The target is a YubB ferredoxin-like domain-containing protein from Weeksellaceae, possibly a single domain of it.

Target sequence: MANWCNNNVTFEGIEEQIQEVDTIFQKMIDKEQQEECGQLPNFIKEGNTYFFSIDQQGEGIYRYETKWVPNLEEVREIAQKVGITDFVHEYEELGNLIYGQAIYKEGTLIEYDLEDEDFEQYQWNEDDGTYTFAEEIYHSEWEILALLLEDRINNTK

Starting sequence of the 64-residue minibinder: GPASREEMRQMFLAAAAEYGVPNAEELFVQFYDKTDAKGLLPNMEPALADYLIRKWLRAYKREQ

In silico complex, binder last:
Amino acid sequence: MANWCNNNVTFEGIEEQIQEVDTIFQKMIDKEQQEECGQLPNFIKEGNTYFFSIDQQGEGIYRYETKWVPNLEEVREIAQKVGITDFVHEYEELGNLIYGQAIYKEGTLIEYDLEDEDFEQYQWNEDDGTYTFAEEIYHSEWEILALLLEDRINNTK
Amino acid sequence: GPASREEMRQMFLAAAAEYGVPNAEELFVQFYDKTDAKGLLPNMEPALADYLIRKWLRAYKREQ
């Protein structure tokens, strides 16, 4: 009974780099179908956090699951292997209060994560299944979390 | 299964040494007590513990 962490990665690069990323991920997708287990690219030997349920959302854009935690180092290794210097890695596992994104820009990775004070800024209303945030009603917790994270990114330099 | 307090302490001390963070014993108590207050200890699988410890230490180091 693993807690599945959701991941969404958007790589940015020239066409040749993106095609190389797509080839790496397609190989993992094909092997996952055949082997029915978590995957790592063949150049990552000591991987700790495998890719599961890998789904291509577009060229250089992938959604997948990891057990418990996001696989930040594995994604950075893929970028470094290909020569990509820019990507955004979004991740979420709310059961363990994990919600954030890692932004890779010009070879530097910066993590932006929600903290305890962020989760305390909104309240669930059990009576109707809505959330109250900044005195407004929301039907999606995800919308609130996205706003909170955007604020952290914009106010953390 | 979930990491024990002593296992987390050893992981924290090792990571603190790796990051060059002094006073690791006192900092572990702060980290652990806050993590306990968030209700995360029952789910503290070793991979999650390692992730949270390293995230906490990196944030601490940025503020120095």
């Amino acid at each position: 009974m693993a807690n599945w962490c959701n991941n969404n990665v958007t790589f940015e690069g020239i066409e040749e780099q993106i095609q190389e990323v797509d080839t790496i991920f397609q190989k993992m997708i094909d092997k996952e179908q055949q082997e029915e287990c978590g995957q790592l690219p063949n150049f990552i030997k000591e991987g700790n956090t495998y890719f599961f349920s890998i789904d291509q959302q577009g060229e250089g854009i992938y959604r997948y699951e990891t057990k418990w935690v996001p696989n930040l180092e594995e994604v950075r290794e893929i970028a470094q292997k290909v020569g990509i210097t820019d990507f955004v890695h979004e991740y979420e596992e709310l059961g363990n209060l994990i919600y954030g994104q890692a932004i890779y820009k010009e070879g530097t990775l910066i993590e932006y994560d929600l903290e305890d004070e962020d989760f305390e800024q909104y309240q669930w209303n059990e009576d109707d299944g809505t959330y109250t945030f900044a005195e407004e009603i929301y039907h999606s917790e995800w919308e609130i979390l996205a706003l909170l994270l955007e604020d952290r990114i914009n106010n953390t330099k | 299964g979930p990491a024990s307090r002593e296992e987390m302490r050893q992981m924290f001390l090792a990571a603190a040494a790796e990051y060059g963070v002094p006073n690791a014993e006192e900092l572990f108590v702060q980290f652990y007590d806050k993590t306990d207050a968030k209700g995360l200890l029952p789910n503290m699988e070793p991979a999650l513990a390692d992730y949270l410890i390293r995230k906490w230490l990196r944030a601490y180091k940025r503020e120095q």

The site on the target combines loop residues (Trp68, Val69, Pro70, Asn96 and Leu97), the strand residue Ile98, and an acidic stretch comprising Glu111, Asp113, Glu115, Asp116 and Glu120. All structures and outcomes described here are computed predictions of the interface, not measurements. Each round mutates the parent sequence, meaning the best design so far, and is compared with it.

Round 1 introduces Ala47Ile, and the modelled interface improves greatly. In binder helix 3, alanine only grazes target Val69, whereas isoleucine rests against both Trp68 and Val69, probably burying more nonpolar surface. Binder Lys34 also switches its salt bridge from target Asp116 to Glu120. The mutation is carried forward.

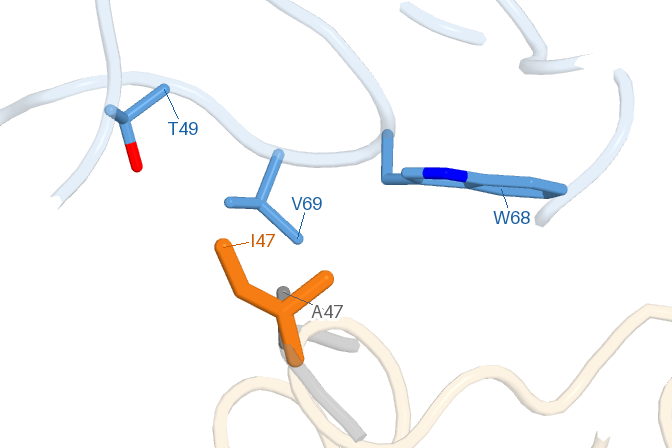
Ala47Ile beside target Thr49, Trp68 and Val69, with the old side chain gray, the new one orange and target residues blue. Dashes in these pictures mark polar contacts in a single prediction; the description keeps to bonds found in a majority of the models.

In round 2, Lys38Leu is expected to enhance affinity. This helix 2 position loses its salt bridge to target Asp116 but still lies against Leu97 and Asp116. Next to a target leucine, a nonpolar side chain may be worth more than the charge pair. Leu38 joins the parent sequence.

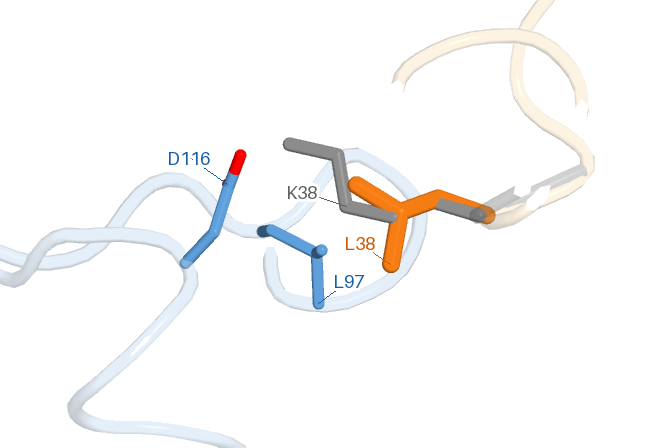
Lys38Leu with target Leu97 and Asp116.

With Leu48Phe, round 3 is predicted to bind more weakly. The helix 3 leucine contacts target Trp68, Val69 and Asn96, and phenylalanine reaches Ile98 as well. The rigid ring may fit less comfortably despite its longer reach, and leucine stays.

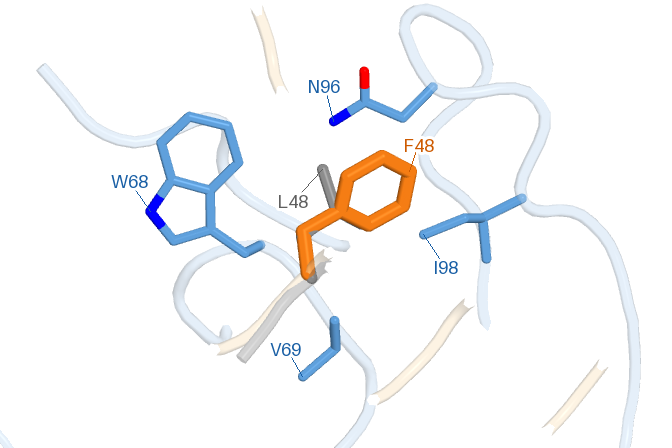
Leu48Phe among target Trp68, Val69, Asn96 and Ile98.

Round 4 tests Tyr51Met/Arg58Asp, and the modelled interface deteriorates sharply. In helix 3 of the parent sequence, Tyr51 lies across target Val69, Pro70 and Ile98, while Arg58 pairs with target Glu111. The variant cannot be placed reliably on the target and is dropped. Losing the ring and reversing the charge could each contribute.

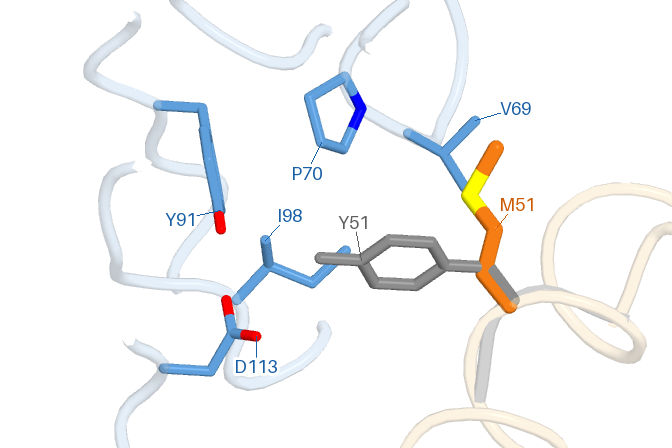
Tyr51Met, overlaid on the parent sequence's pose, with target Val69, Pro70, Tyr91, Ile98 and Asp113.

In round 5, Pro2Lys/Leu40Arg is expected to reduce affinity substantially. Binder position 2 has no stable contact either way. Loop residue Leu40 leans on target Asn96, whereas arginine hydrogen-bonds to that residue's backbone and pairs with target Asp116. Meanwhile, binder Leu38 leaves target Leu97, and binder Asn43 loses its hydrogen bond to Asn96. These losses may outweigh the gains, though neither mutation is isolated. Both are discarded.

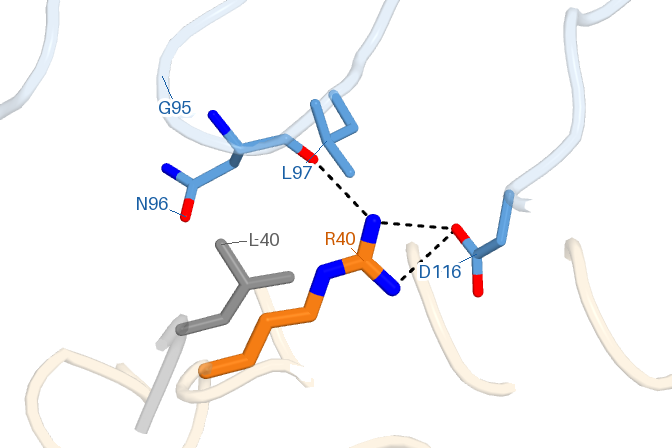
Leu40Arg with target Gly95, Asn96, Leu97 and Asp116.

Round 6, Ile47Met, is predicted to bind more weakly. Methionine still meets target Trp68 and Val69 but lacks the contact that isoleucine now makes with target Asn48, and the hydrogen bond from binder Asn43 to target Asn96 disappears. The branched, less flexible isoleucine seems the closer fit and is retained.

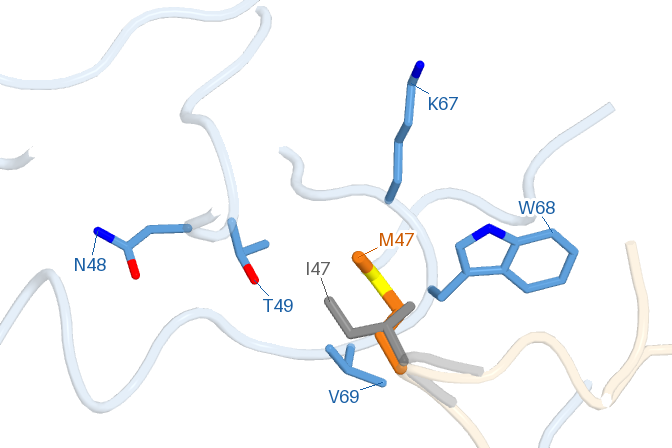
Ile47Met near target Asn48, Trp68 and Val69.

Round 7 brings Leu38Pro/Ile47Leu, and the modelled interface deteriorates severely. Proline gives up the contacts with target Leu97 and Asp116, and binder Leu47 reaches only target Trp68. The binder shifts, separating its Lys34 from target Glu120 and its Leu40 and Asn43 from target Asn96. Proline plausibly distorts helix 2, although the change at 47 may also matter. Neither is kept.

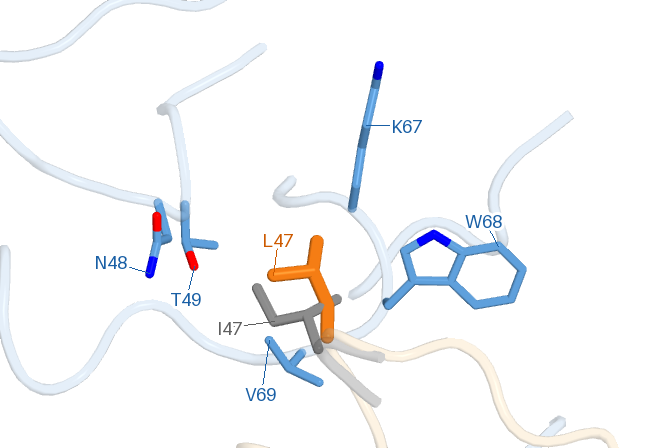
Ile47Leu near target Asn48, Trp68 and Val69.

Glu45Lys, in round 8, is expected to reduce affinity. Either side chain at this loop position touches target Trp68, but binder Asn43 loses its hydrogen bond to target Asn96, and binder Glu63 comes close to the like-charged target Glu115. The cost may therefore be indirect. Glutamate remains.

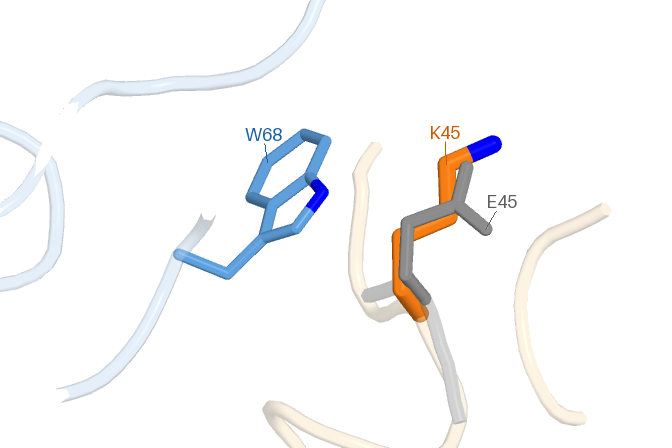
Glu45Lys beside target Trp68.

In round 9, Ala59Ser leaves predicted affinity essentially unchanged. The helix 3 alanine scarcely reaches target Glu115, while serine hydrogen-bonds to it. That bond may merely replace one with water, and serine is not adopted.

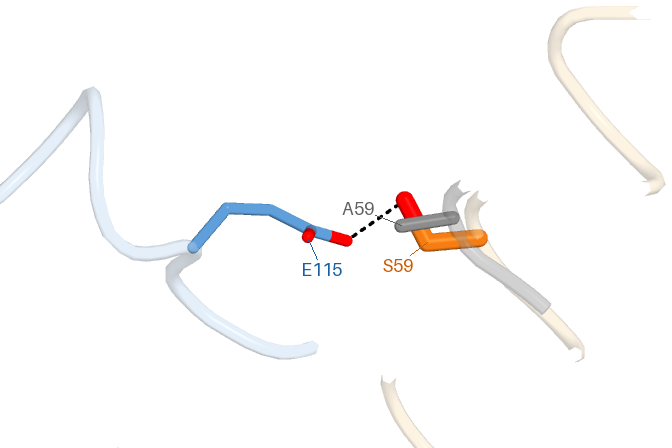
Ala59Ser beside target Glu115.

Round 10 tests Leu40Lys, which is predicted to bind about as well as the parent sequence. Lysine keeps the contact with target Asn96, bonds to its backbone, touches Leu97 and pairs with Asp116. The cost of taking a charge out of water may cancel these additions. The binder keeps Leu40.

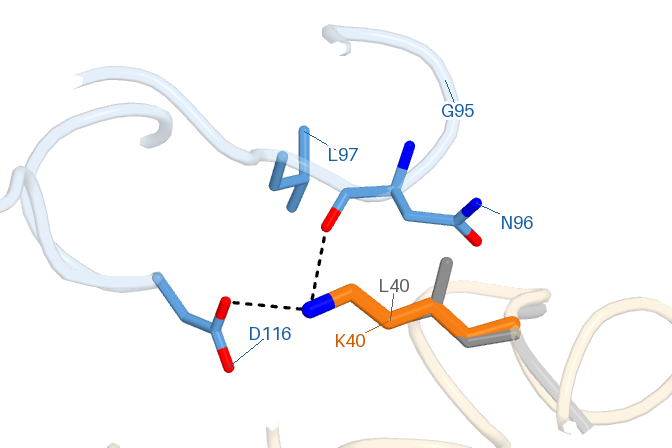
Leu40Lys with target Gly95, Asn96, Leu97 and Asp116.

With Asn43Leu in round 11, the modelled interface deteriorates markedly. Leucine preserves this loop residue's contact with target Trp68 but cannot replace the amide's hydrogen bond to target Asn96. Binder Glu63 also approaches target Glu115. The hydrogen bond probably helps to seat the loop, and asparagine is retained.

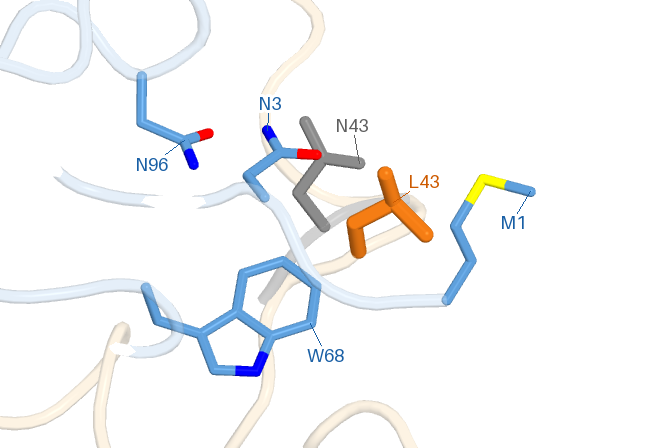
Asn43Leu with target Met1, Asn3, Trp68 and Asn96.

Round 12, Lys34Arg/Glu63Arg, is predicted to bind more tightly. In binder helix 2, Lys34 touches target Asp116 and pairs with Glu120, whereas arginine forms salt bridges with both. In helix 3, Glu63 has no stable partner, whereas arginine pairs with target Glu115. Both mutations plausibly complement the acidic stretch, though their shares are unknown, and both enter the parent sequence.

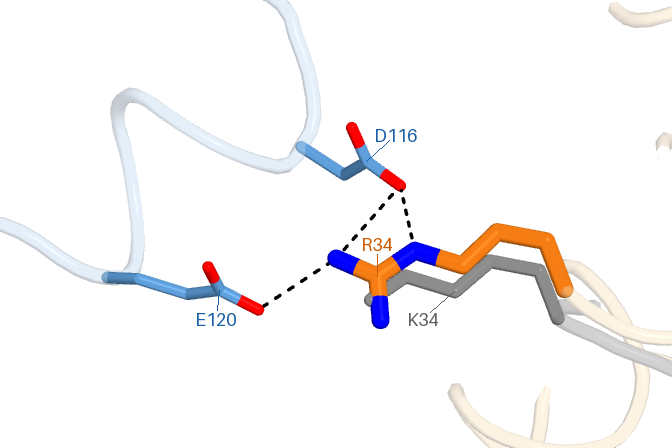
Lys34Arg with target Asp116 and Glu120.

In round 13, Glu45Leu is expected to reduce affinity. Leucine still touches target Trp68, but packing is lost between binder Asn43 and target Asn96, and between binder Leu48 and Trp68. As with lysine here, neighbouring contacts suffer, suggesting that glutamate supports the loop's arrangement. The mutation is set aside.

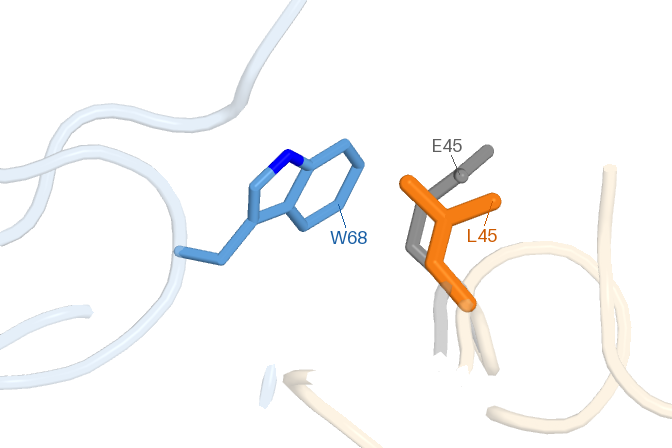
Glu45Leu beside target Trp68.

Round 14 introduces Ala3Pro/Glu25Asp, and the modelled interface deteriorates. Neither position, one in the binder's opening loop and one in helix 2, steadily contacts the target before or after. Binder Asn43 loses its hydrogen bond and packing with target Asn96, but the contacts do not reveal why. The pair is dropped.

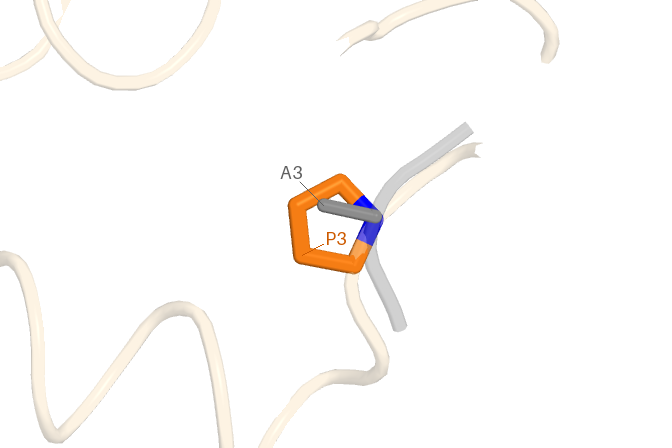
Ala3Pro, with no target residue near enough to draw.

Leu48Gln/Ala59His, in round 15, is expected to reduce affinity greatly. Binder Leu48 ordinarily sits against target Trp68, Val69 and Asn96, and binder Ala59 just brushes target Glu115, but the variant yields no dependable binding geometry. A polar amide in a largely nonpolar patch is a plausible cause, although the bulkier histidine cannot be excluded. Neither is carried forward.

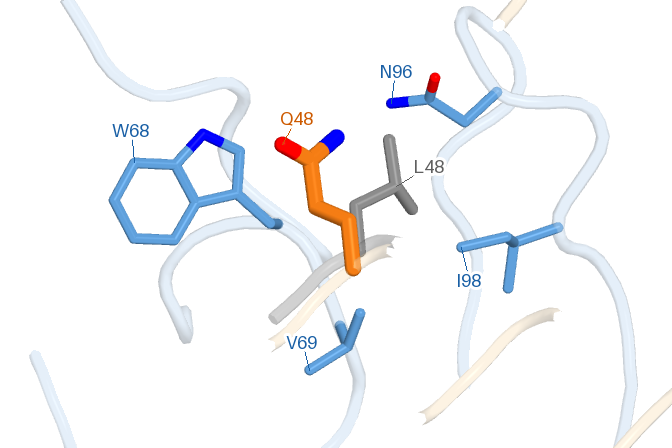
Leu48Gln with target Trp68, Val69, Asn96 and Ile98.

In round 16, Ala3Ser/Val29Thr makes no appreciable difference to the modelled interface. These binder positions, in the opening loop and helix 2, lack persistent target contacts in either form. The parent sequence stands.

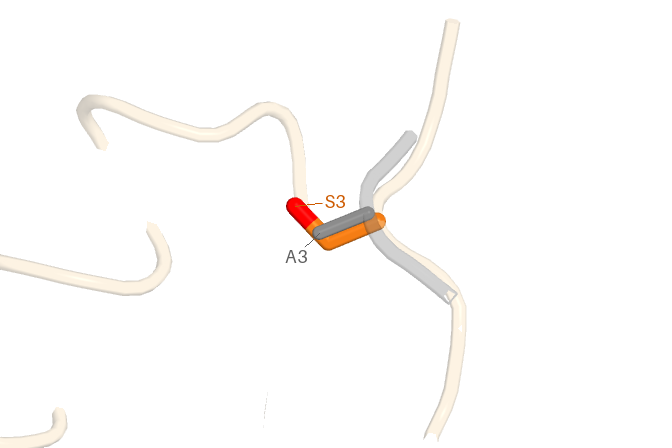
Ala3Ser, with no target residue within drawing range.

Round 17 tests Asn23Gly/Leu52Lys, and predicted affinity holds about level. Binder loop position 23 has no lasting contact either way. In helix 3, Leu52 only skims target Asn96 and Ile98, whereas lysine hydrogen-bonds to the backbone of target Asn96 and Leu97, and binder Leu40 gains contact with Leu97. In a seemingly even exchange, binder Arg34 loses its salt bridge to target Asp116, and binder Lys55 its bond to the Leu97 backbone. Neither mutation is kept.

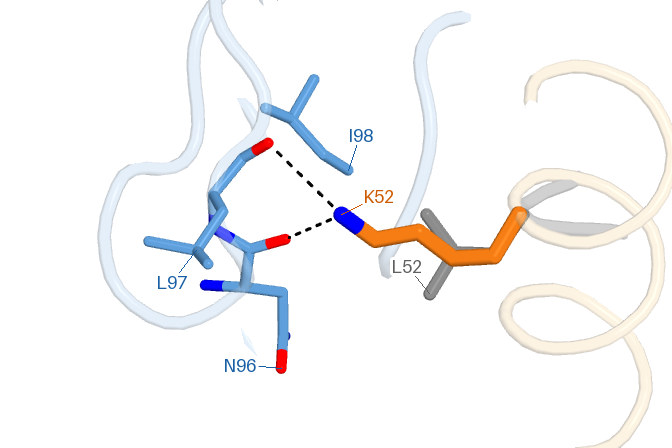
Leu52Lys with target Asn96, Leu97 and Ile98.

With Arg58Lys, round 18 is predicted to bind much like the parent sequence. Both side chains form a salt bridge from helix 3 to target Glu111, suggesting that either positive group serves. Arginine stays.

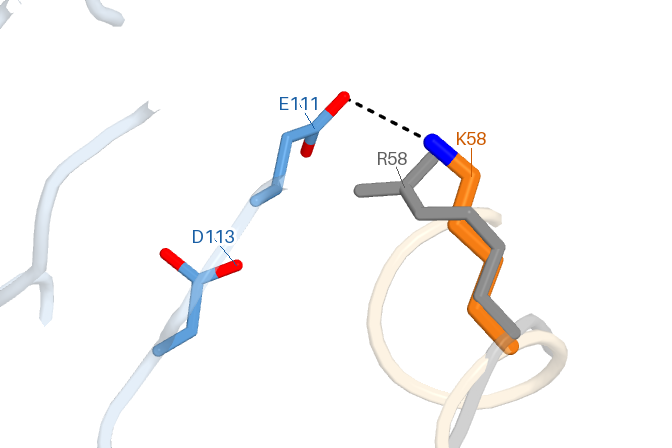
Arg58Lys with target Glu111 and Asp113.

Round 19 tests Leu52Lys alone, and the modelled interface neither improves nor deteriorates appreciably. Lysine again replaces leucine's marginal contacts with backbone bonds to target Asn96 and Leu97, and now also pairs with Asp116. Binder Arg34 and Lys55 lose the same interactions as in round 17, so the new lysine appears to compete for their partners. It is not adopted.

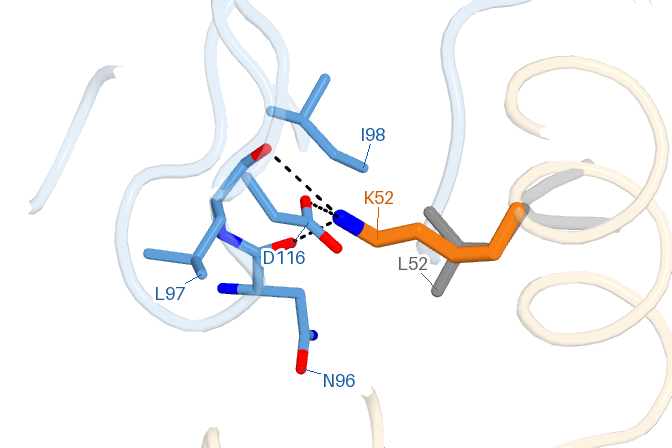
Leu52Lys with target Asn96, Leu97, Ile98 and Asp116.

The best design overall is that of round 12, carrying Lys34Arg/Lys38Leu/Ala47Ile/Glu63Arg. Its interface is modelled with confidence, and it is predicted to bind far more tightly than the starting design.

Final sequence: GPASREEMRQMFLAAAAEYGVPNAEELFVQFYDRTDALGLLPNMEPILADYLIRKWLRAYKRRQ

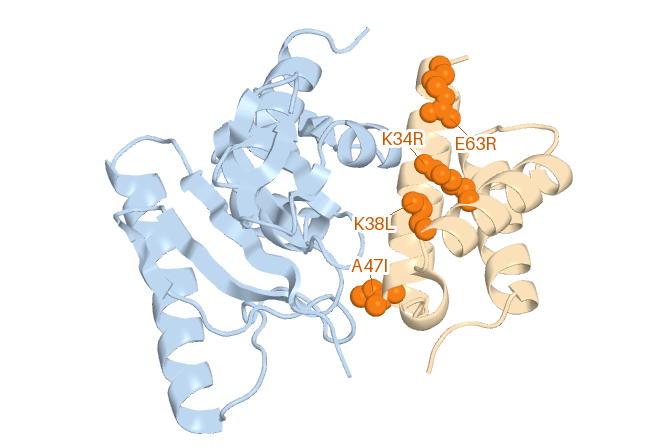
The whole final complex, with the target pale blue, the binder pale orange and side chains that differ from the start as orange spheres.

Against this target, the predictions favor a nonpolar helix face bordered by positive charge. Binder Ile47, Leu48 and Tyr51 cover target Trp68, Val69, Pro70 and Ile98. Isoleucine is preferred to alanine or methionine at 47, and leucine to phenylalanine at 48, while Tyr51 is not tested alone. Beside target Leu97, binder position 38 favors leucine over lysine. In the binder's loop, the models favor Asn43, hydrogen-bonded to target Asn96, and Glu45 beside target Trp68, while position 40 accepts leucine or lysine.

Along the acidic stretch, the favored design pairs binder Arg34 with target Asp116 and Glu120, binder Arg58 (or lysine) with target Glu111, and binder Arg62 and Arg63 with target Glu115, while binder Lys55 bonds to the target backbone at Leu97 and Leu114. Extra polar contacts at binder positions 40, 52 and 59 bring no predicted gain. The predictions argue against disturbing binder Asn43 and, less certainly because the evidence comes from paired mutations, against proline at 38, arginine at 40, glutamine at 48, methionine at 51 and an acidic residue at 58.